# A nanobody interface on molybdopterin-guanine dinucleotide biosynthesis protein A

An aspartate in a surface loop was the most distinctive residue of the site on this target, bacterial molybdopterin-guanine dinucleotide biosynthesis protein A. Both its side chain and its backbone offered hydrogen bonds to the binder, a nanobody. All structures were computed, and every change in binding was a prediction from them, not a measurement.

Target sequence: MDRDVVDVTRTGEYRLRLKFQDGTVGELDFAGFLSFSGVFAPLKDPAEFAKVRVDPELGTVVWPNGADLDPYVLYSRVTGAPLPGQA

Starting nanobody: QVQLQESGGGLVQAGGSLRLSCAASGNISRIYAAGWYRQAPGKERELVAGITRYGRTKYADSVKGRFTISRDNAKNTVYLQMNSLKPEDTAVYYCAVRDNLLPQFSGEYDYWGQGTQVTVSS

Folding the sequences together gives this model.
């Protein structure tokens, strides 16, 4: 099932509003969601976090350092729906 | 322990095809993302193809249209179909997997195979 992110808006320091291809819209606070480790460690700086964009080829949000997030995980977190293949 | 075993490498003439397989065994319930990397002598290891649990794929520009990554989740196996092979595809090919869902393609891989040699003669 296709879960592409098609739009992103920053609504707070680590808060993003996401729009998905199916029209679903939701907001997440990444401060409690993202561990800021590995490729995500630079994003702990709010100025770097703010540089988020949608990459249409990847169908999700990306940051300039190449960090990206799985759109199925984002969708599940926004909607509360379980990930495909999980109960 | 998770172990990855690549197979399907070998010697092939330019223009030929090979299919690599990567079978995962051990204490892994699922492969969340997988990729094929390659390393030629004197070069850095490079991503050839990646595939997520949910079927999204990414390819190096040098292999687009010639290589296809796929997976069989029931068998915990990842494949790389390599068509129209060129001498510059000669390398050791490594399978890698991770169990972290959150990154799409930017995550580090937790488990790596020992590699399989692909040699393409002109």
């Amino acid at each position: 099932m296709d879960r592409d992110v098609v739009d992103v808006t920053r609504t707070g320091e680590y808060r993003l509003r996401l729009k998905f291809q199916d029209g679903t819209v939701g907001e997440l606070d990444f401060a409690g969601f993202l561990s800021f480790s590995g490729v995500f460690a630079p994003l702990k700086d709010p100025a770097e976090f703010a540089k988020v964009r949608v990459d249409p080829e990847l169908g999700t949000v990306v940051w300039p350092n190449g960090a990206d997030l799985d759109p199925y995980v984002l969708y599940s977190r926004v909607t509360g729906a379980p990930l495909p293949g999980q109960a | 322990q998770v172990q990855l075993q690549e197979s399907g490498g070998g010697l092939v003439q330019a223009g030929g095809s090979l299919r690599l397989s990567c079978a995962a065994s051990g204490n892994i319930s699922r492969i969340y993302a997988a990729g094929w990397y390659r390393q030629a002598p004197g070069k850095e290891r490079e991503l050839v193809a990646g595939i997520t649990r949910y079927g999204r794929t990414k390819y190096a520009d040098s292999v687009k249209g010639r290589f296809t990554i796929s997976r069989d989740n029931a068998k915990n196996t990842v494949y790389l179909q390599m068509n129209s092979l060129k001498p510059e595809d000669t390398a050791v090919y490594y399978c890698a997997v991770r169990d972290n869902l959150l990154p799409q393609f930017s995550g580090e891989y937790d488990y790596w195979g020992q590699g399989t040699q692909v040699t393409v003669s002109s």

Residues were numbered sequentially along each chain, not by an antibody convention. The aspartate was target Asp68, held by Gln104, Phe105 and Ser106 of the binder's CDR3. Each round was compared with the current lead, initially the starting nanobody.

## The CDR2 and CDR3 contacts

Round 1 changed Tyr54 to Val and Gln104 to Lys, and predicted recognition of the target was far poorer. Binder Tyr54, in CDR2, had rested on target Asp70, Tyr72 and Pro84, while Gln104 had hydrogen-bonded to Asp68 and the backbone of Leu58. The variant could not be placed reliably. Valine's shorter reach may have mattered, but the substitutions could not be judged separately.

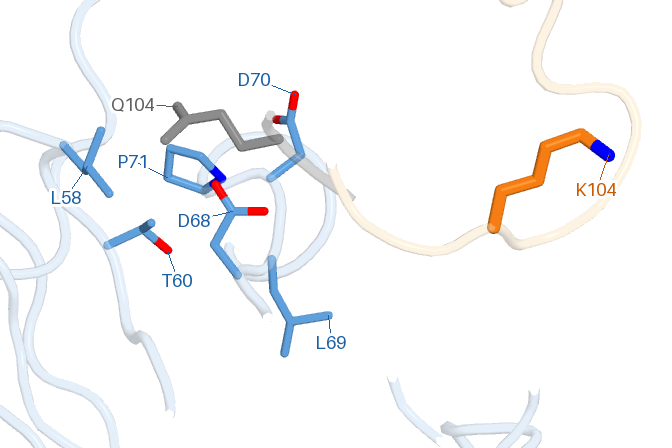
Gln104 to Lys, overlaid on the earlier pose near target Leu58, Asp68 and Asp70, with the old side chain gray, the new one orange and target residues blue. Dashes in these pictures mark polar contacts in a single prediction; a bond that most other predictions lack is treated as absent in the text.

With Leu102 to Phe and Phe105 to His in round 2, modelled binding became much worse. Binder Leu102 had lain against target Phe33, Leu34 and Leu69, and Phe105 against Leu58. No dependable pose emerged. Crowding by the added ring and histidine's greater polarity were both possible causes.

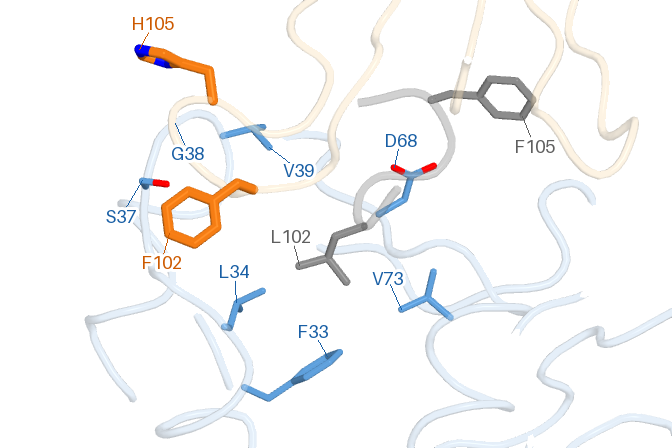
Leu102 to Phe and Phe105 to His, overlaid on the earlier pose near target Phe33, Leu34, Val39 and Asp68.

In round 3, Arg56 to Tyr with Leu102 to Asp appeared to compromise predicted binding severely. Binder Arg56, in CDR2, had formed a salt bridge with target Asp4 and a hydrogen bond to the Leu58 backbone. The pair removed that positive charge and put a carboxylate where leucine had met hydrophobic residues. Either could have explained the lack of a reliable pose.

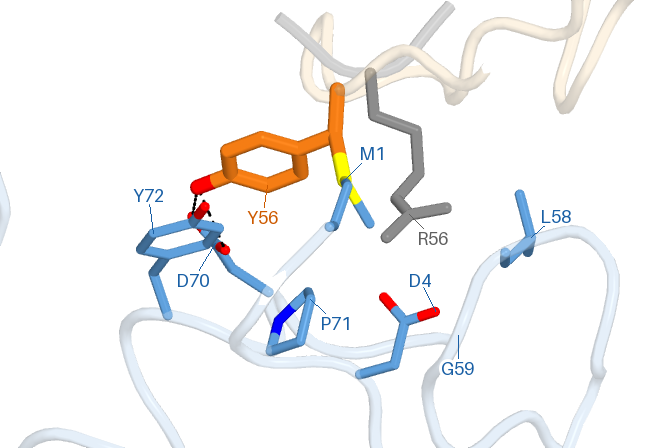
Arg56 to Tyr, with target Met1, Asp4, Leu58 and Pro71.

Round 4 evaluated Phe105 to Lys with Ser106 to Thr, and the prediction was strongly unfavorable. Binder Ser106 had touched target Val39 and Ala67 while hydrogen-bonding to Asp68. Threonine's extra methyl might have disturbed this close fit, or lysine might have replaced the ring on target Leu58 poorly. The position of the variant remained uncertain.

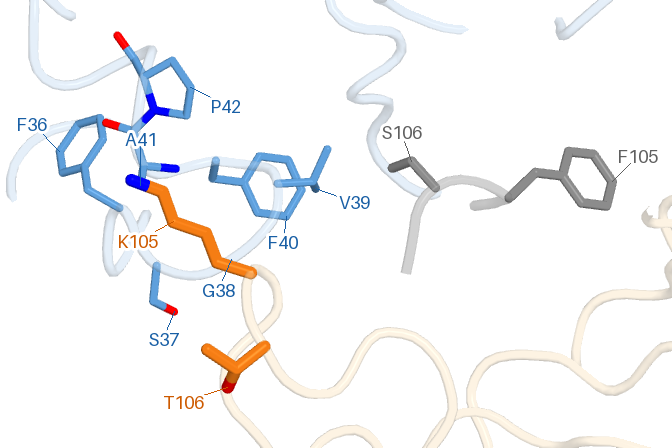
Phe105 to Lys and Ser106 to Thr, overlaid on the earlier pose near target Ser37, Val39 and Phe40.

The result of round 5, Arg30 to Gln with Tyr54 to Leu, was far poorer predicted binding. Binder Arg30, in CDR1, had no persistent target contact, so suspicion fell on the loss of the Tyr54 ring. The paired change could not establish this, and it yielded no trustworthy pose.

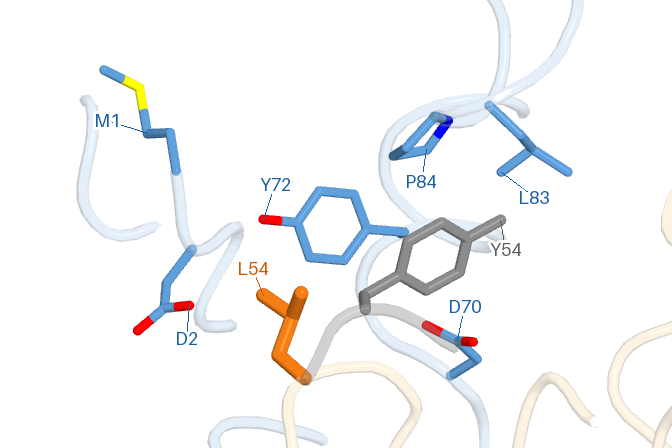
Tyr54 to Leu, with target Asp70, Tyr72, Leu83 and Pro84.

After Arg56 to Asn in round 6, binding was expected to fall steeply. The complex could not be modelled with confidence. Short, neutral asparagine could not reproduce the salt bridge to target Asp4, a likely reason for the decline. The starting design remained the current lead.

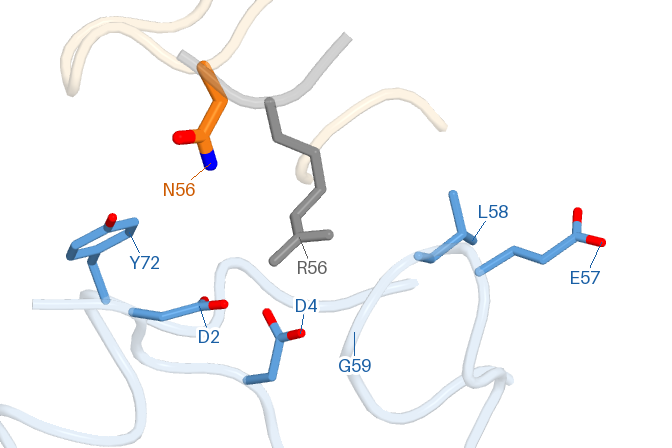
Arg56 to Asn, with target Asp2, Asp4, Glu57 and Leu58.

## CDR3 at the hydrophobic patch

In the Leu101 to Pro variant of round 7, predicted recognition improved. Proline touched target Val73, as leucine had. Elsewhere, binder Tyr54 gained a hydrogen bond to the backbone of target Pro84, and binder Leu102 lost contact with Leu34. Proline restricts backbone rotation and may have steadied CDR3 in a suitable shape. This variant became the current lead.

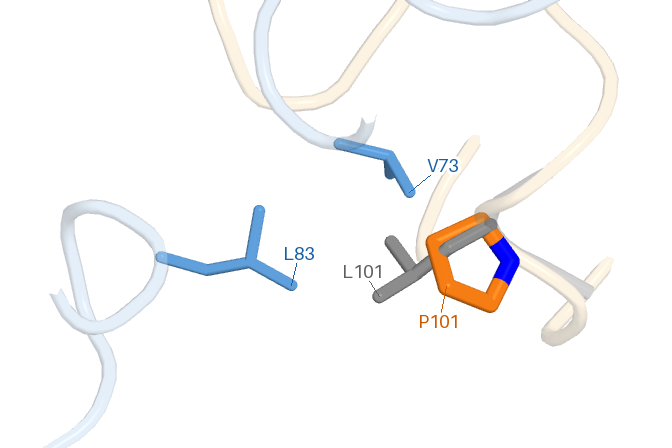
Leu101 to Pro, with target Val73 and Leu83.

With Leu102 to Ile and Gln104 to Met in round 8, modelled binding got better. Binder Ile102 kept contact with target Phe33 and reached Phe40 and Val73, giving up Leu69 and a backbone hydrogen bond with Asp70. Met104 lost glutamine's hydrogen bond to the target Leu58 backbone but lay along Leu58, Asp68, Leu69 and Asp70, with its own backbone bonded to Asp68. Broader nonpolar contact plausibly outweighed the lost bonds, although neither substitution could be credited alone. Both were carried forward.

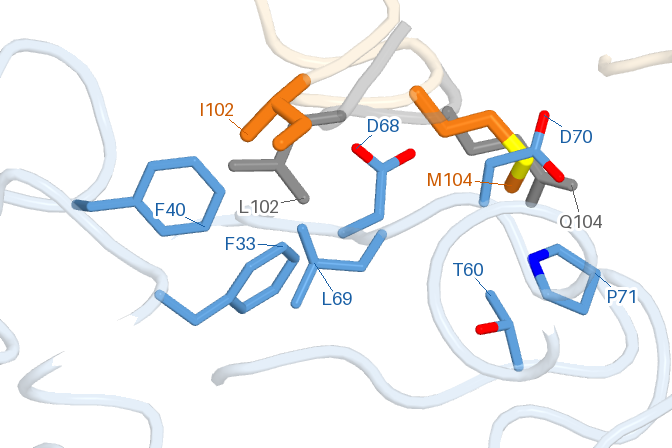
Leu102 to Ile and Gln104 to Met, with target Phe33, Phe40, Asp68, Leu69 and Asp70.

## The three CDRs around target Asp4, Phe40 and Asp70

In round 9, Tyr32 to His appeared to be about neutral for predicted binding. Binder Tyr32, in CDR1, had both leaned on and hydrogen-bonded to target Asp70, and the smaller histidine kept only the bond. Binder Ile102 regained the backbone bond with Asp70 while leaving Phe40 and Val73, and Pro103 left Val39. These shifts seemed to balance, and Tyr32 was retained.

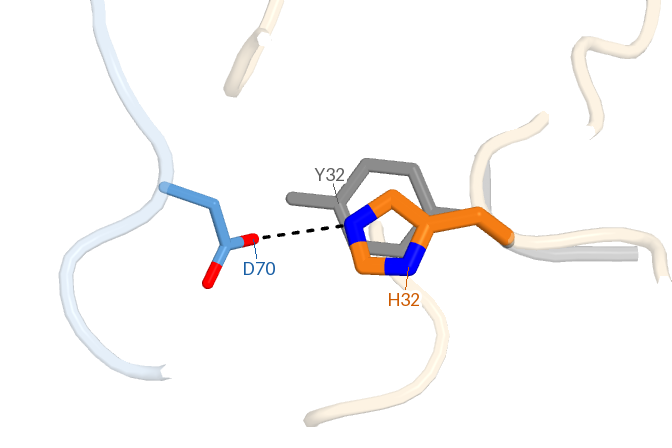
Tyr32 to His, with target Asp70.

Round 10 evaluated Arg56 to Lys, and the prediction was essentially neutral. In the current lead, the arginine also reached target Met1, Pro71 and the Asp2 backbone. Lysine relinquished Met1 and Asp2 but preserved the Asp4 salt bridge, the Leu58 backbone bond and the Pro71 contact. A long, positively charged side chain therefore seemed sufficient. Arg56 stayed.

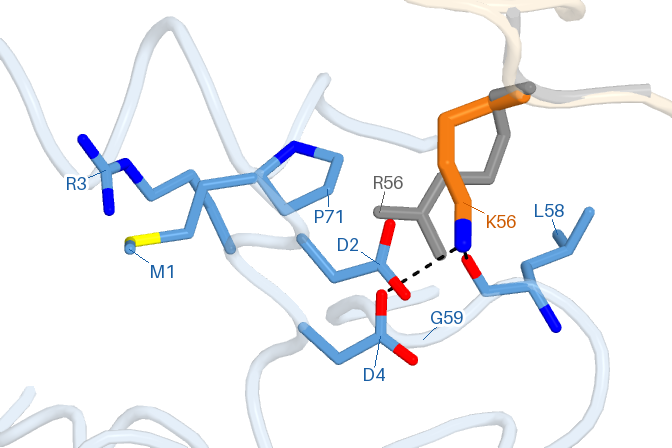
Arg56 to Lys, with target Met1, Asp2, Asp4, Leu58 and Pro71.

The result of round 11, Pro103 to Thr, was poorer predicted binding. Binder Pro103, in CDR3, had sat against target Val39 and Phe40, whereas threonine touched only Phe40. Neighboring Ile102 also left Phe40 and Val73. Similar losses had been tolerated in round 9, so the contacts alone did not explain the decline, and a less constrained backbone may have contributed.

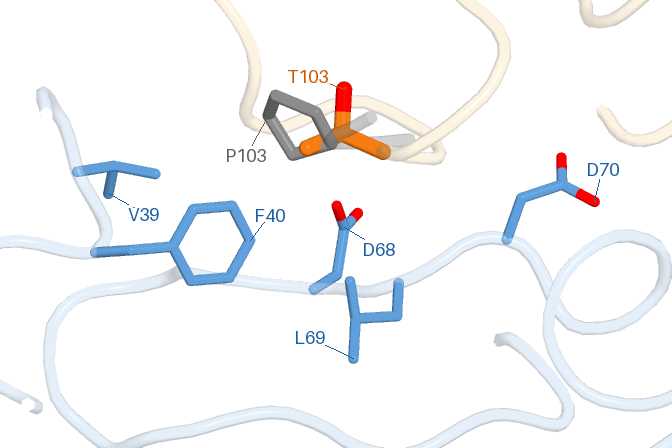
Pro103 to Thr, with target Val39, Phe40 and Asp68.

After Tyr54 to Arg in round 12, binding was expected to decrease sharply. Tyrosine had spanned target Asp70, Tyr72, Leu83 and Pro84, but arginine kept only Tyr72 and formed no salt bridge with Asp70. Binder Lys58 also lost target Leu58, and framework Lys64 lost its salt bridge with target Glu57. Together with the valine and leucine variants, this suggested that the surface suited a broad aromatic ring.

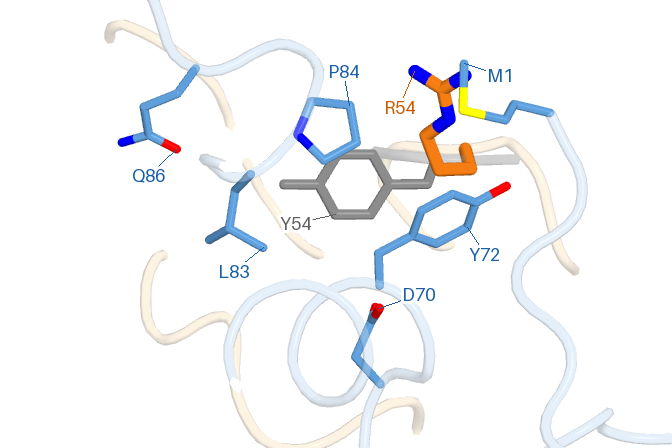
Tyr54 to Arg, with target Asp70, Tyr72, Leu83 and Pro84.

In the Arg56 to Ser variant of round 13, predicted recognition was far poorer. Serine touched target Pro71 and hydrogen-bonded to Asp70, but the links to Met1, Asp2, Asp4 and Leu58 disappeared. The binder shifted, drawing its Ile102 away from target Phe33 and Val73. As with asparagine, a short neutral residue apparently could not anchor CDR2.

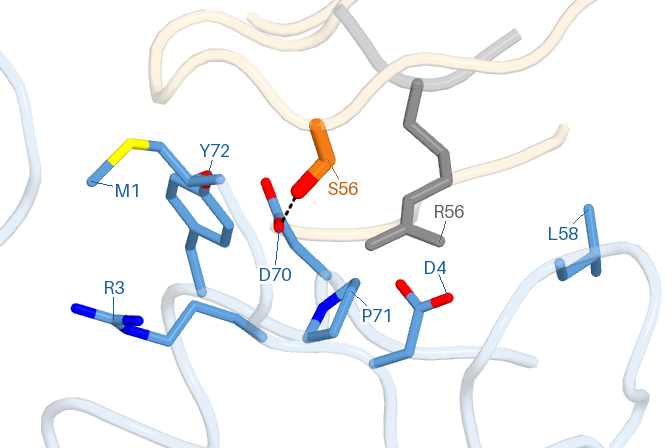
Arg56 to Ser, with target Asp4, Leu58, Asp70 and Pro71.

With Tyr32 to Phe in round 14, modelled binding stayed roughly where it was. The ring still rested on target Asp70, but the hydrogen bond went with the hydroxyl. Since histidine had kept the bond and phenylalanine the packing, neither interaction seemed individually essential. The current lead was unchanged.

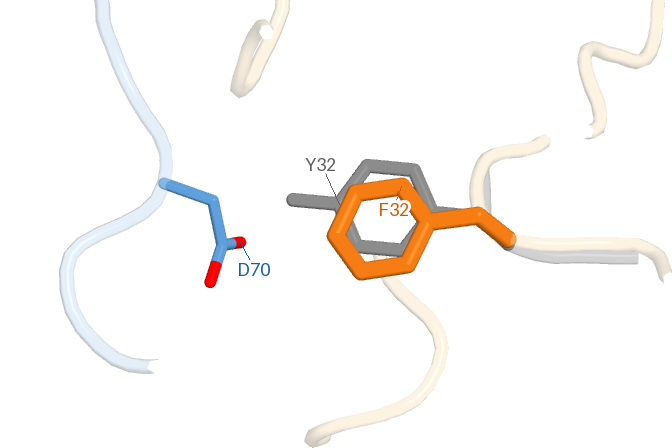
Tyr32 to Phe, with target Asp70.

In round 15, Pro103 to Leu appeared to compromise predicted binding greatly. Leucine touched target Phe40 but not Val39. Farther away, binder Tyr32 lost its hold on target Asp70, and binder Lys58 left target Leu58. The bulkier residue, lacking proline's backbone constraint, may have altered how the whole binder was seated.

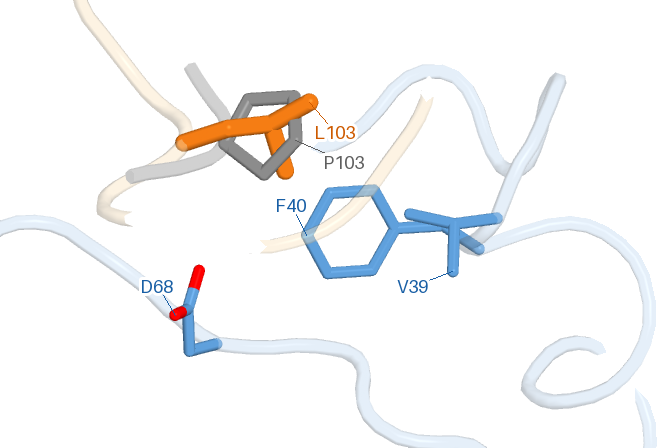
Pro103 to Leu, with target Val39, Phe40 and Asp68.

Round 16 evaluated Pro103 to Met, and the prediction was unfavorable. Methionine likewise kept only target Phe40, while binder Ile102 left Phe40 and Val73 and Tyr54 left Leu83. Polar, branched and flexible replacements had all fared worse, which pointed to proline's compact, rigid ring more than to hydrophobicity. Pro103 was retained.

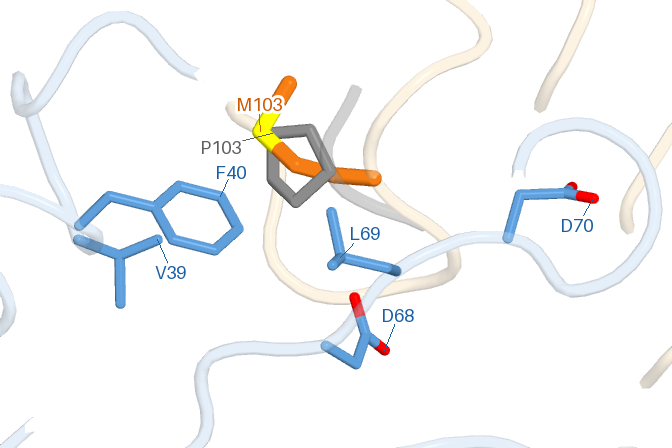
Pro103 to Met, with target Val39, Phe40 and Asp68.

## The base of CDR3

The result of round 17, Arg98 to Lys, was improved predicted binding. Neither residue made a lasting contact with the target, and binder Tyr54 and Ser106 lost their contacts with target Leu83 and Ala67, respectively. The contacts did not explain the gain, though an indirect effect on the loop was possible. The substitution was kept.

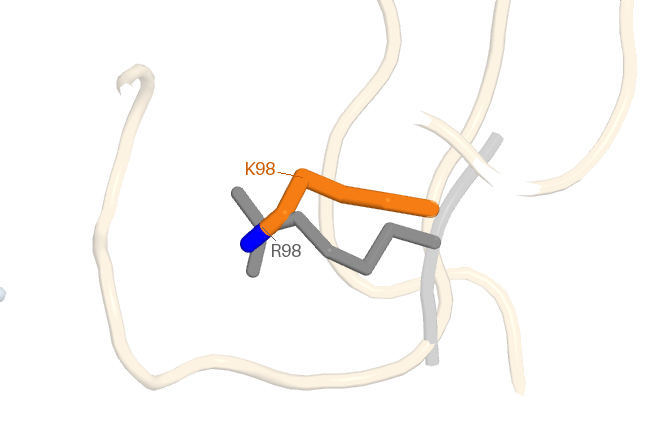
Arg98 to Lys, with no target residue close enough to be drawn.

## The interface as a whole

The best design combined Arg98 to Lys, Leu101 to Pro, Leu102 to Ile and Gln104 to Met, all in CDR3. Its predicted binding was far better than that of the starting nanobody, and its interface was modelled with confidence.

Final nanobody: QVQLQESGGGLVQAGGSLRLSCAASGNISRIYAAGWYRQAPGKERELVAGITRYGRTKYADSVKGRFTISRDNAKNTVYLQMNSLKPEDTAVYYCAVKDNPIPMFSGEYDYWGQGTQVTVSS

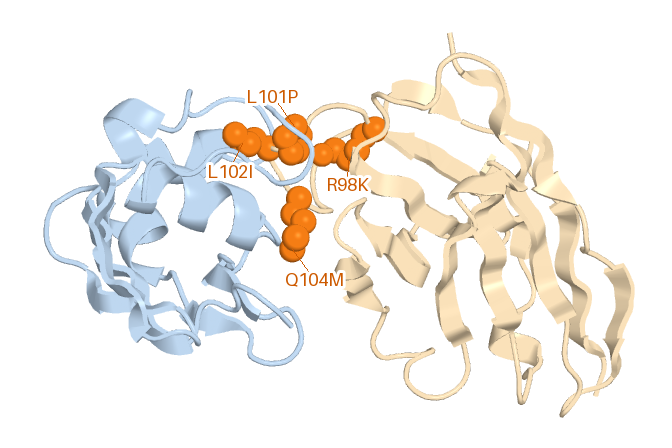
The final complex, with the target pale blue, the binder pale orange and the side chains that differ from the start as orange spheres.

In CDR3, the predictions favored prolines at binder positions 101 and 103 and lysine at 98. They also favored the nonpolar pair of Ile102, against target Phe33, Phe40 and Val73, and Met104, along target Leu58 and Asp68 to Asp70. Binder residues 104 to 106 carried the hydrogen bonds to target Asp68. Phe105 and Ser106 appeared safest left alone, although they were changed only in paired substitutions.

In CDR2, the predictions favored tyrosine at binder position 54, over target Asp70, Tyr72 and Pro84, and arginine or lysine at 56, reaching target Asp4. Position 32 in CDR1 accepted tyrosine, histidine or phenylalanine. The changes most clearly disfavored were a short neutral residue at 56, arginine in place of the ring at 54, and each tested replacement of Pro103.